# Reading a Binding Surface, One Swap at a Time

A tyrosine on a loop is the landmark of this site: a broad aromatic ring that a binder can lean against. Around it lie a greasy patch and several positively charged side chains. The target is a YbaK/EbsC family protein from Phascolarctobacterium, and the binder is a 94-residue helical miniprotein. Every structure and every outcome here is computed by a model that scores predicted interfaces; none is measured.

Target sequence: MIITETKVLALLAKHRINYVLREHQPIYTVAEGKALGLPNVEAAAKSLLVTDDKHAHFYLVVLPLDKRLDLQKLRAALSSRRLTMATAEELQKLLALTPGAVTPLALPCDEHKQVHTIIDEDLRDNTIALPLLCNTKTIWLSCHKLMKALQEMGHPISYLPL

Starting binder: GVNEELLDEFVEEQRPKFEKNYGKKGDEYKKEFRKVLFSIAERKDKALKEGDKKKIKETEDDFINLLQIVFQGADPNFEEKLPEKLEEFKEIVN

Predicted complex (target, then binder):
Amino acid sequence: MIITETKVLALLAKHRINYVLREHQPIYTVAEGKALGLPNVEAAAKSLLVTDDKHAHFYLVVLPLDKRLDLQKLRAALSSRRLTMATAEELQKLLALTPGAVTPLALPCDEHKQVHTIIDEDLRDNTIALPLLCNTKTIWLSCHKLMKALQEMGHPISYLPL
Amino acid sequence: GVNEELLDEFVEEQRPKFEKNYGKKGDEYKKEFRKVLFSIAERKDKALKEGDKKKIKETEDDFINLLQIVFQGADPNFEEKLPEKLEEFKEIVN
Repeated sequence: MIITETKVLALLAKHRINYVLREHQPIYTVAEGKALGLPNVEAAAKSLLVTDDKHAHFYLVVLPLDKRLDLQKLRAALSSRRLTMATAEELQKLLALTPGAVTPLALPCDEHKQVHTIIDEDLRDNTIALPLLCNTKTIWLSCHKLMKALQEMGHPISYLPL
Repeated sequence: GVNEELLDEFVEEQRPKFEKNYGKKGDEYKKEFRKVLFSIAERKDKALKEGDKKKIKETEDDFINLLQIVFQGADPNFEEKLPEKLEEFKEIVN
């Protein structure tokens, strides 16, 4: 399935998830967002597709933009094999995304529910800012409501301290 | 100051990663990456001159995030190479 902005916004409306949407030039840092006058840049989250050394299990890890992902801590929490970043090819195949705009909003592309989404516990009750499928549109919405909606669609979702 | 020759050398060293991750759009992403990296470097240069340890750390975190976001999946040893990349960044802004 190919997911589009229109389908994402329809999904959010169906689940009564309020949001703020802004279009902008490409951004990669909190400082860039602040310079552009974007609201609530502290809510920015990044998403990283992680896999094991056999590339058998995939995890979409969502955490605050200014936080570093500790793969050893995640490995321990998951009791998994050694973890590594998934390839750009795997990201395209599973979520139809390129690096630089990775987002849990693309999870409906994962028709077989292969991707287990891991959310930093610190985000649970917060508004989060995510790419809306590209690096030139940002959407602010409730983390908990989005994850609940994705979980109700059958996507595996877990909150962990990261 | 910001040593733009070293900055441009650093950006060019990443060419294989741009091609791997972005294919035909690699040059476009490389140009944008250079723009963002230069902005981070200028902020670090200012923070160094002011002795602002908090802003220095912020710019180093932004540098790491830039690499991670742009090069996700292109370097399986990214975390192991971070100290080396941070030293290269220090040479660019010294």

The landmark is target Y28. In the starting model, binder V36, L66, I69 and V70 rest against it. Nearby, binder N65 and Q68 hydrogen-bond to target K46, while binder D61 and E80 pair with target R68 and R82. The starting design is the first template. Each step tries one or two swaps on the current template, and a swap stays only if the prediction improves.

## 1. Y22F and R43F

Binder Y22, on helix 1, rests on target P99, and binder R43, on helix 2, rests on target A31. What if both become phenylalanine, which costs one a hydroxyl and the other a positive charge?

The pair is computed to be unfavorable, and the template stays as it was. Yet F22 still meets P99, and F43 touches both A31 and E32 of the target. Binder E58 even gains a salt bridge with target K34. The contacts don't explain the loss, and the two swaps can't be separated.

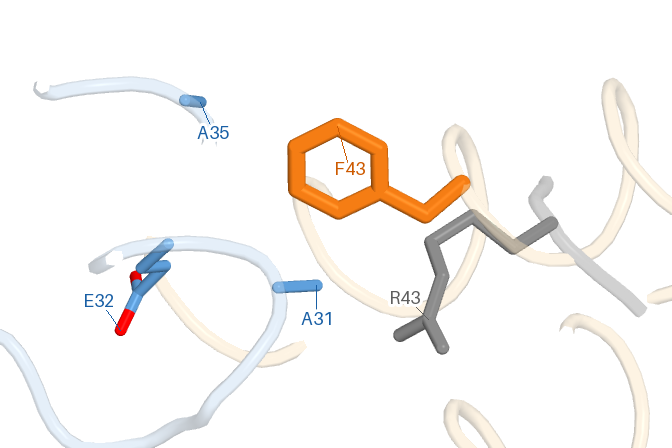
The R43F swap near target A31, E32 and A35, with the old side chain gray, the new one orange and the target's residues blue. Throughout, dashed lines are the polar contacts of just the one model drawn; the text goes by what most predictions agree on, which may be fewer bonds.

## 2. K20V and Y22L

Does position 22 need a ring at all? Here Y22, the P99 neighbor, becomes leucine, while K20, a helix 1 lysine with no steady target contact, becomes valine.

The modelled interface deteriorates, so the template is unchanged. L22 loses P99, and V20 finds nothing. New contacts elsewhere, including one from binder E32 to target Y28, don't make up for it. Leucine's smaller, non-aromatic side chain may simply cover P99 less well, though K20V could share the blame.

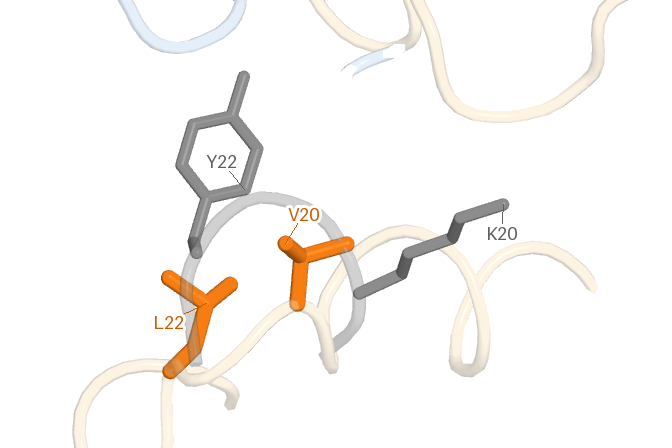
The Y22L and K20V swaps, with the old binder laid onto the new pose and no target residue close enough to be drawn.

## 3. K20A and D62Y

Binder D62 sits on helix 3 against target T29. Could a large aromatic ring do more there, with the contact-free K20 trimmed to alanine in the same step?

This one is predicted to be severely damaging, and the template is kept. The model no longer settles on a dependable way for the two proteins to meet, so there are no new contacts to interpret. Tyrosine is much bulkier than aspartate and carries no charge; either difference might matter.

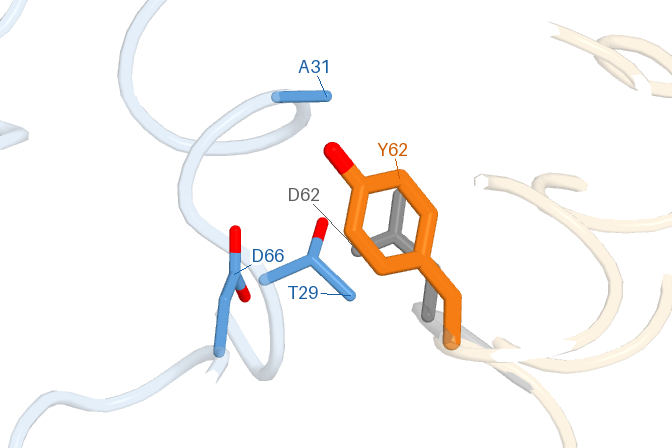
The D62Y swap near target T29, A31 and D66.

## 4. Y22L and D62T

If size is the difficulty at D62, would threonine, a small polar residue, suit target T29 better? It arrives together with Y22L, which takes the ring off P99.

Again the pair is computed to be strongly unfavorable, and the template holds. The predicted docking is too uncertain to yield contacts. Small size alone doesn't rescue the combination, and the loss of aspartate's charge may contribute.

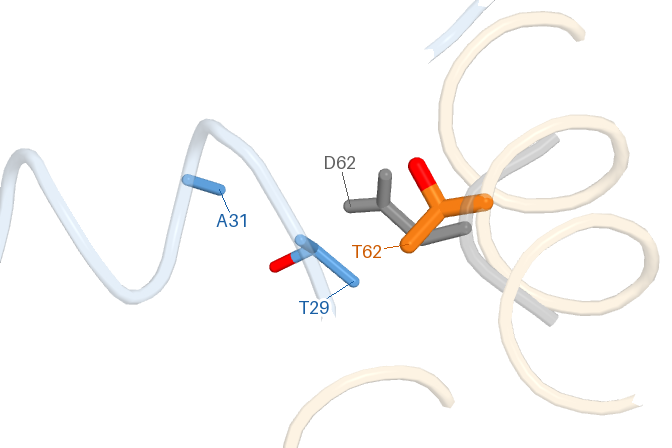
The D62T swap near target T29 and A31.

## 5. Y29T and E32R

Two helix 2 residues have only light contacts: binder Y29 grazes target Y28 and T98, and binder E32 grazes target P26 and Y28. What follows if Y29 shrinks to threonine and E32 changes its charge to become arginine?

The modelled interface improves, and both swaps join the template. R32 now rests on P26 and Y28, and its side chain hydrogen-bonds to the backbone of P26. T29 makes no steady contact. Arginine's longer side chain probably helps it reach this loop, but the step doesn't show how much each swap contributes.

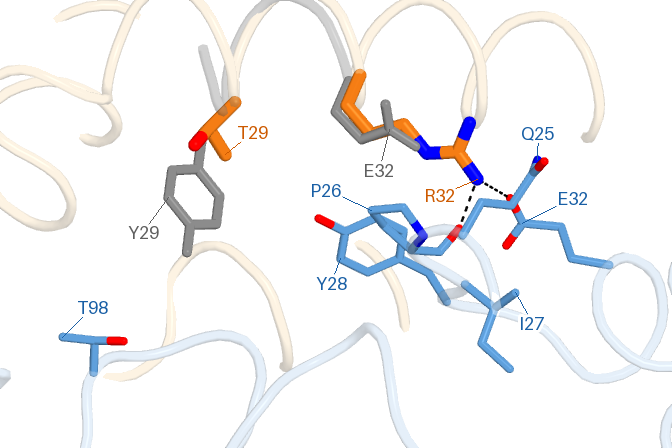
The E32R and Y29T swaps near target Q25, P26, I27, Y28, E32 and T98.

## 6. E79L

Binder E79, on helix 4, lies lightly against target L69 and L71. Should an acid stay beside two leucines, or would leucine fit better?

Leucine is predicted to be advantageous, and it enters the template. L79 settles firmly on L69, L71 and M85, and the backbone of binder P76 gains a hydrogen bond with that of M85. With only one swap made, the inference is fairly clean: a greasy side chain suits a greasy patch better than a charged one.

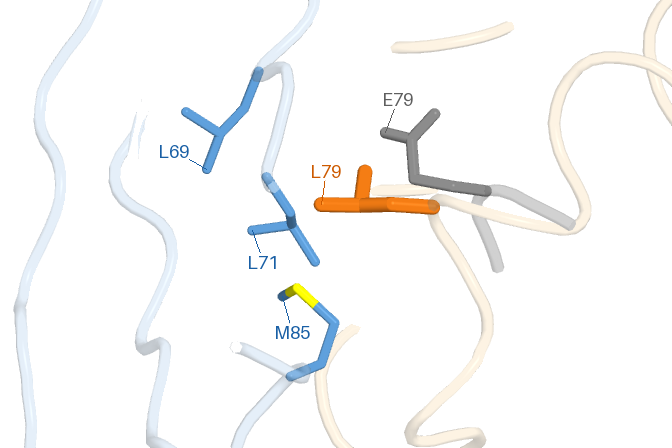
The E79L swap near target L69, L71 and M85.

## 7. V36A and E60T

How much does a modest side chain like V36 matter? On helix 2 it touches target Y28 and E32. It is cut to alanine while E60, a helix 3 residue with no steady contact, becomes threonine.

The result is computed to be unfavorable, and neither swap is kept. A36 only brushes target E32, and T60 only brushes R68. Binder I69 also loses Y28 and its backbone hydrogen bond with target G100. Alanine is probably too small to fill valine's place, although E60T may play a part.

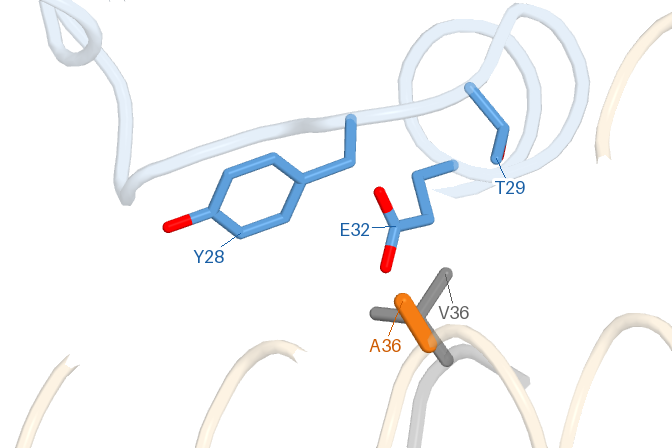
The V36A swap near target Y28, T29 and E32.

## 8. I64V and Q68I

Is a hydrogen bond always worth keeping? Binder Q68, on helix 3, has one to target K46 and also touches L48. It becomes isoleucine, while its neighbor I64, which lies on target R68, becomes valine.

The pair is predicted to be advantageous, and the template takes both. I68 gives up the hydrogen bond but rests on K46 and L48; V64 keeps its place on R68. Binder L79 now reaches L48 too. A greasy side chain plausibly suits L48, and binder N65 remains available to bond with K46.

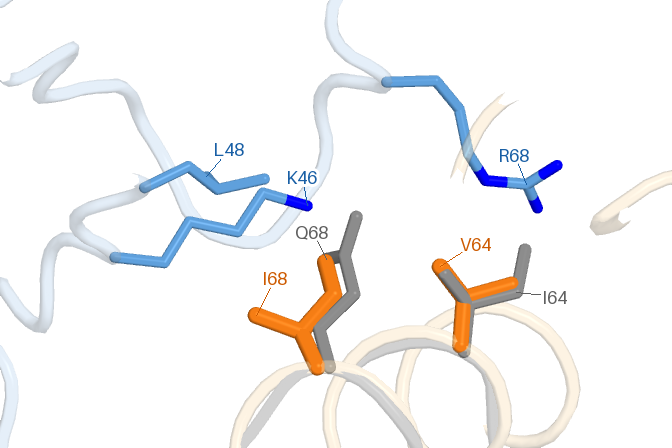
The Q68I and I64V swaps near target K46, L48 and R68.

## 9. I40Q and D62M

Binder I40 and D62 both lie against target T29, from helices 2 and 3. Can they trade character, with I40 becoming polar glutamine and D62 becoming greasy methionine?

The modelled interface deteriorates badly, so the template keeps both residues. No reliable pose emerges, which leaves the contacts unreadable. Either swap could be at fault: one puts a polar group where a greasy one was, and the other removes a charge.

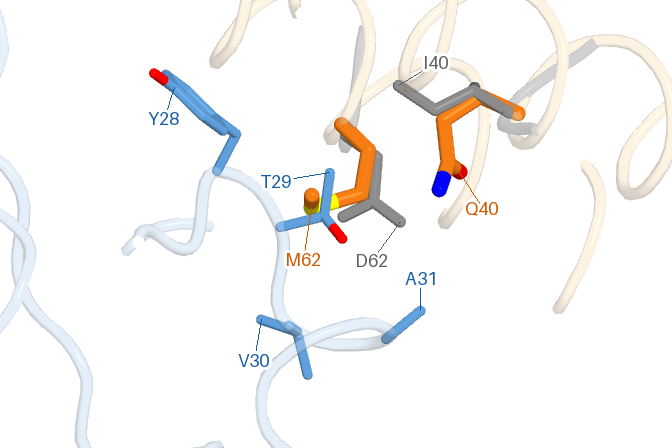
The D62M and I40Q swaps, with the variant laid onto the earlier design's pose, near target Y28, T29, V30 and A31.

## 10. V36T and R43N

Threonine is close to valine in size but has a hydroxyl. Would it serve at V36, now on target Y28, while R43, which only grazes target A31, becomes asparagine?

The pair is predicted to be tolerated, with no real change, and the template is left alone. T36 hydrogen-bonds to target E32 but drops Y28, and N43 has no steady contact. A gained polar contact may roughly offset a lost greasy one.

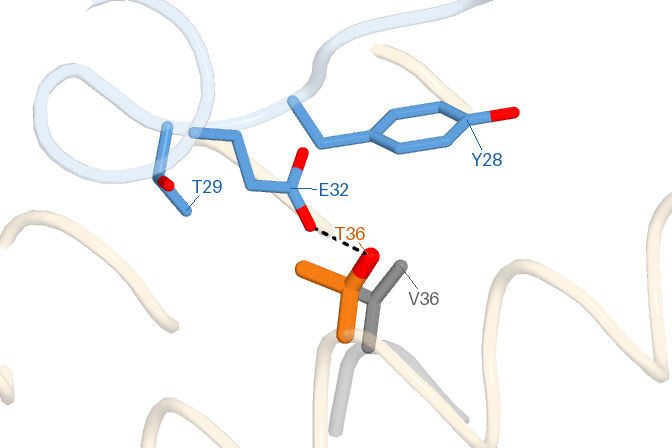
The V36T swap near target Y28, T29 and E32.

## 11. V36R and L79E

Target E32 is acidic, so might arginine at V36 pair with it? In the same step L79, which lies on target L48, L69, L71 and M85, returns to glutamate.

The outcome is computed to be heavily unfavorable, and the template stands. The model finds no trustworthy arrangement, so the hoped-for pairing can't be seen. Placing a charge back among leucines and a methionine is a likely problem, but arginine's bulk at 36 may be another.

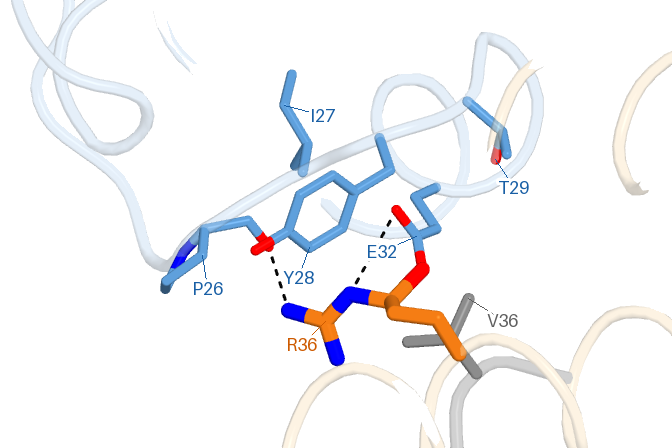
The V36R swap near target P26, I27, Y28, T29 and E32.

## 12. L66N and F78Y

Binder L66 rests on target Y28 from helix 3. Can asparagine replace it by hydrogen bonding, while F78, lightly touching target M85, gains a hydroxyl as tyrosine?

Together they are predicted to be very damaging, and both are dropped. N66 does touch Y28 and hydrogen-bonds to its backbone, but Y78 loses M85. Elsewhere, binder I68 loses K46, V70 loses Y28 and L79 loses L48. One new hydrogen bond evidently doesn't compensate; asparagine may be too polar for leucine's greasy spot.

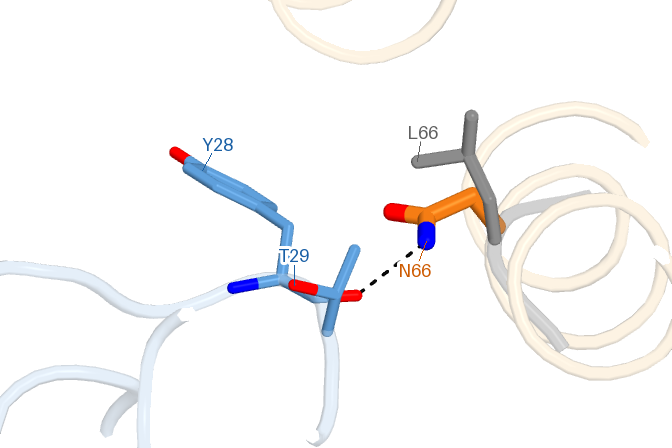
The L66N swap near target Y28 and T29.

## 13. K25S

What does a swap do away from the interface? Binder K25 sits in a loop with no steady target contact, and it becomes serine.

The change is computed to be neutral, and the template isn't updated. S25 touches nothing on the target either, which fits a position with little direct role in binding.

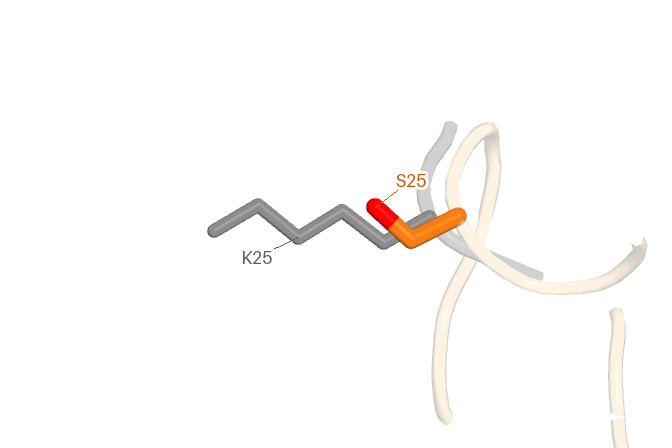
The K25S swap, with no target residue close enough to be drawn.

## 14. F78L and L79V

Can the greasy end of helix 4 be slimmer? F78, brushing target M85, becomes leucine, and L79, resting on L48, L69, L71 and M85, becomes valine.

The modelled interface improves, and both swaps are carried forward. Surprisingly, V79 keeps only L71 and M85, L78 still just brushes M85, and binder I68 loses K46. Fewer contacts don't explain a better result, so the reason stays open.

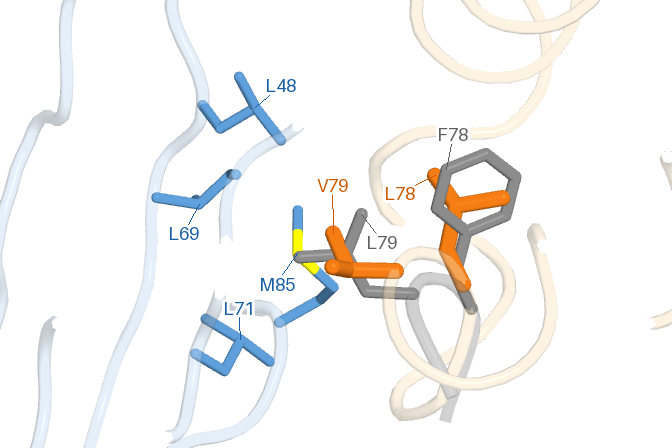
The L79V and F78L swaps near target L48, L69, L71 and M85.

## 15. Q72I

Isoleucine served at position 68. Does it also serve at Q72, a loop residue that rests on target L48 and M85 and hydrogen-bonds to the backbone of S47 and L49?

No: this single swap is predicted to be profoundly damaging, and glutamine stays in the template. The model offers no dependable pose. Isoleucine's side chain can't hydrogen-bond, so losing those two links to the target's backbone is the likeliest cause.

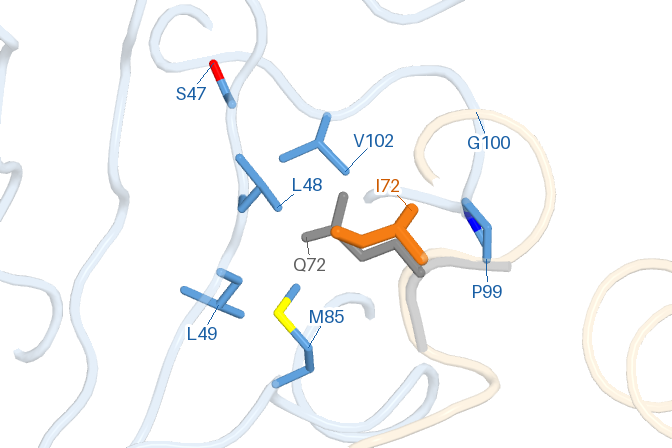
The Q72I swap near target S47, L48, L49, M85, P99, G100 and V102.

## 16. E60L and D62N

Asparagine nearly matches aspartate in size but lacks its charge. Is that enough for D62 against target T29, when E60, which grazes target R68, becomes leucine as well?

The pair is computed to be sharply unfavorable, and the template is retained. Once more, the pose is too unsure to read. Both swaps remove a negative charge, which may be what hurts, but the step can't say which one matters more.

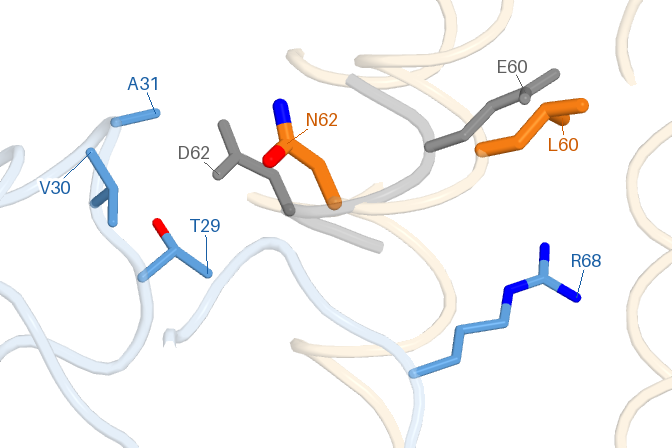
The D62N and E60L swaps near target T29, V30, A31 and R68.

## The best design

The template after step 14 is the overall best, and it is predicted to be far better than the start. It carries Y29T, E32R, I64V, Q68I, F78L and E79V.

Final binder: GVNEELLDEFVEEQRPKFEKNYGKKGDETKKRFRKVLFSIAERKDKALKEGDKKKIKETEDDFVNLLIIVFQGADPNLVEKLPEKLEEFKEIVN

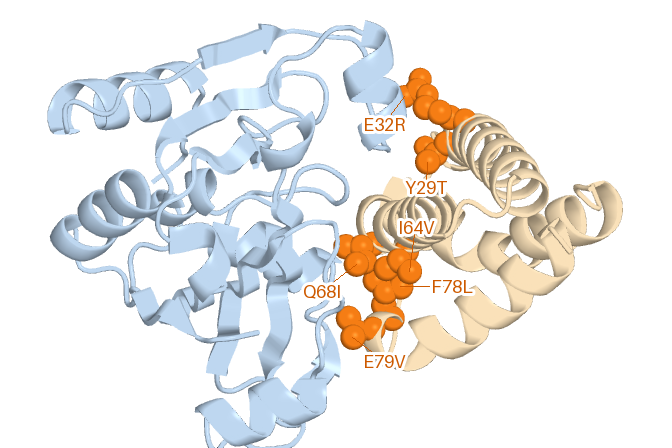
The whole final complex, with the target pale blue, the binder pale orange and the side chains that differ from the start shown as orange spheres.

## What this target wants from a binder

Around target Y28, the predictions favor greasy side chains at binder positions 36, 66, 69 and 70, with arginine at 32 reaching over the same loop. Position 36 seems to want something of valine's size: threonine is tolerated, while alanine and arginine fare worse, each alongside another swap.

Against target L48, L71 and M85, isoleucine at 68 and leucine or valine at 79 are favored; a charge at 79 is best avoided. Q72 should keep its hydrogen bonds to the target's backbone, the clearest single-swap warning here.

Keep aspartate at 62: tyrosine, threonine, methionine and asparagine all came with large predicted losses, though never alone. Keep tyrosine at 22 for target P99, with similar caution. N65, D61 and E80, facing target K46, R68 and R82, were never swapped, so their polar and acidic contacts are sensible to preserve but untested. Whether any of these designs really binds is still unknown.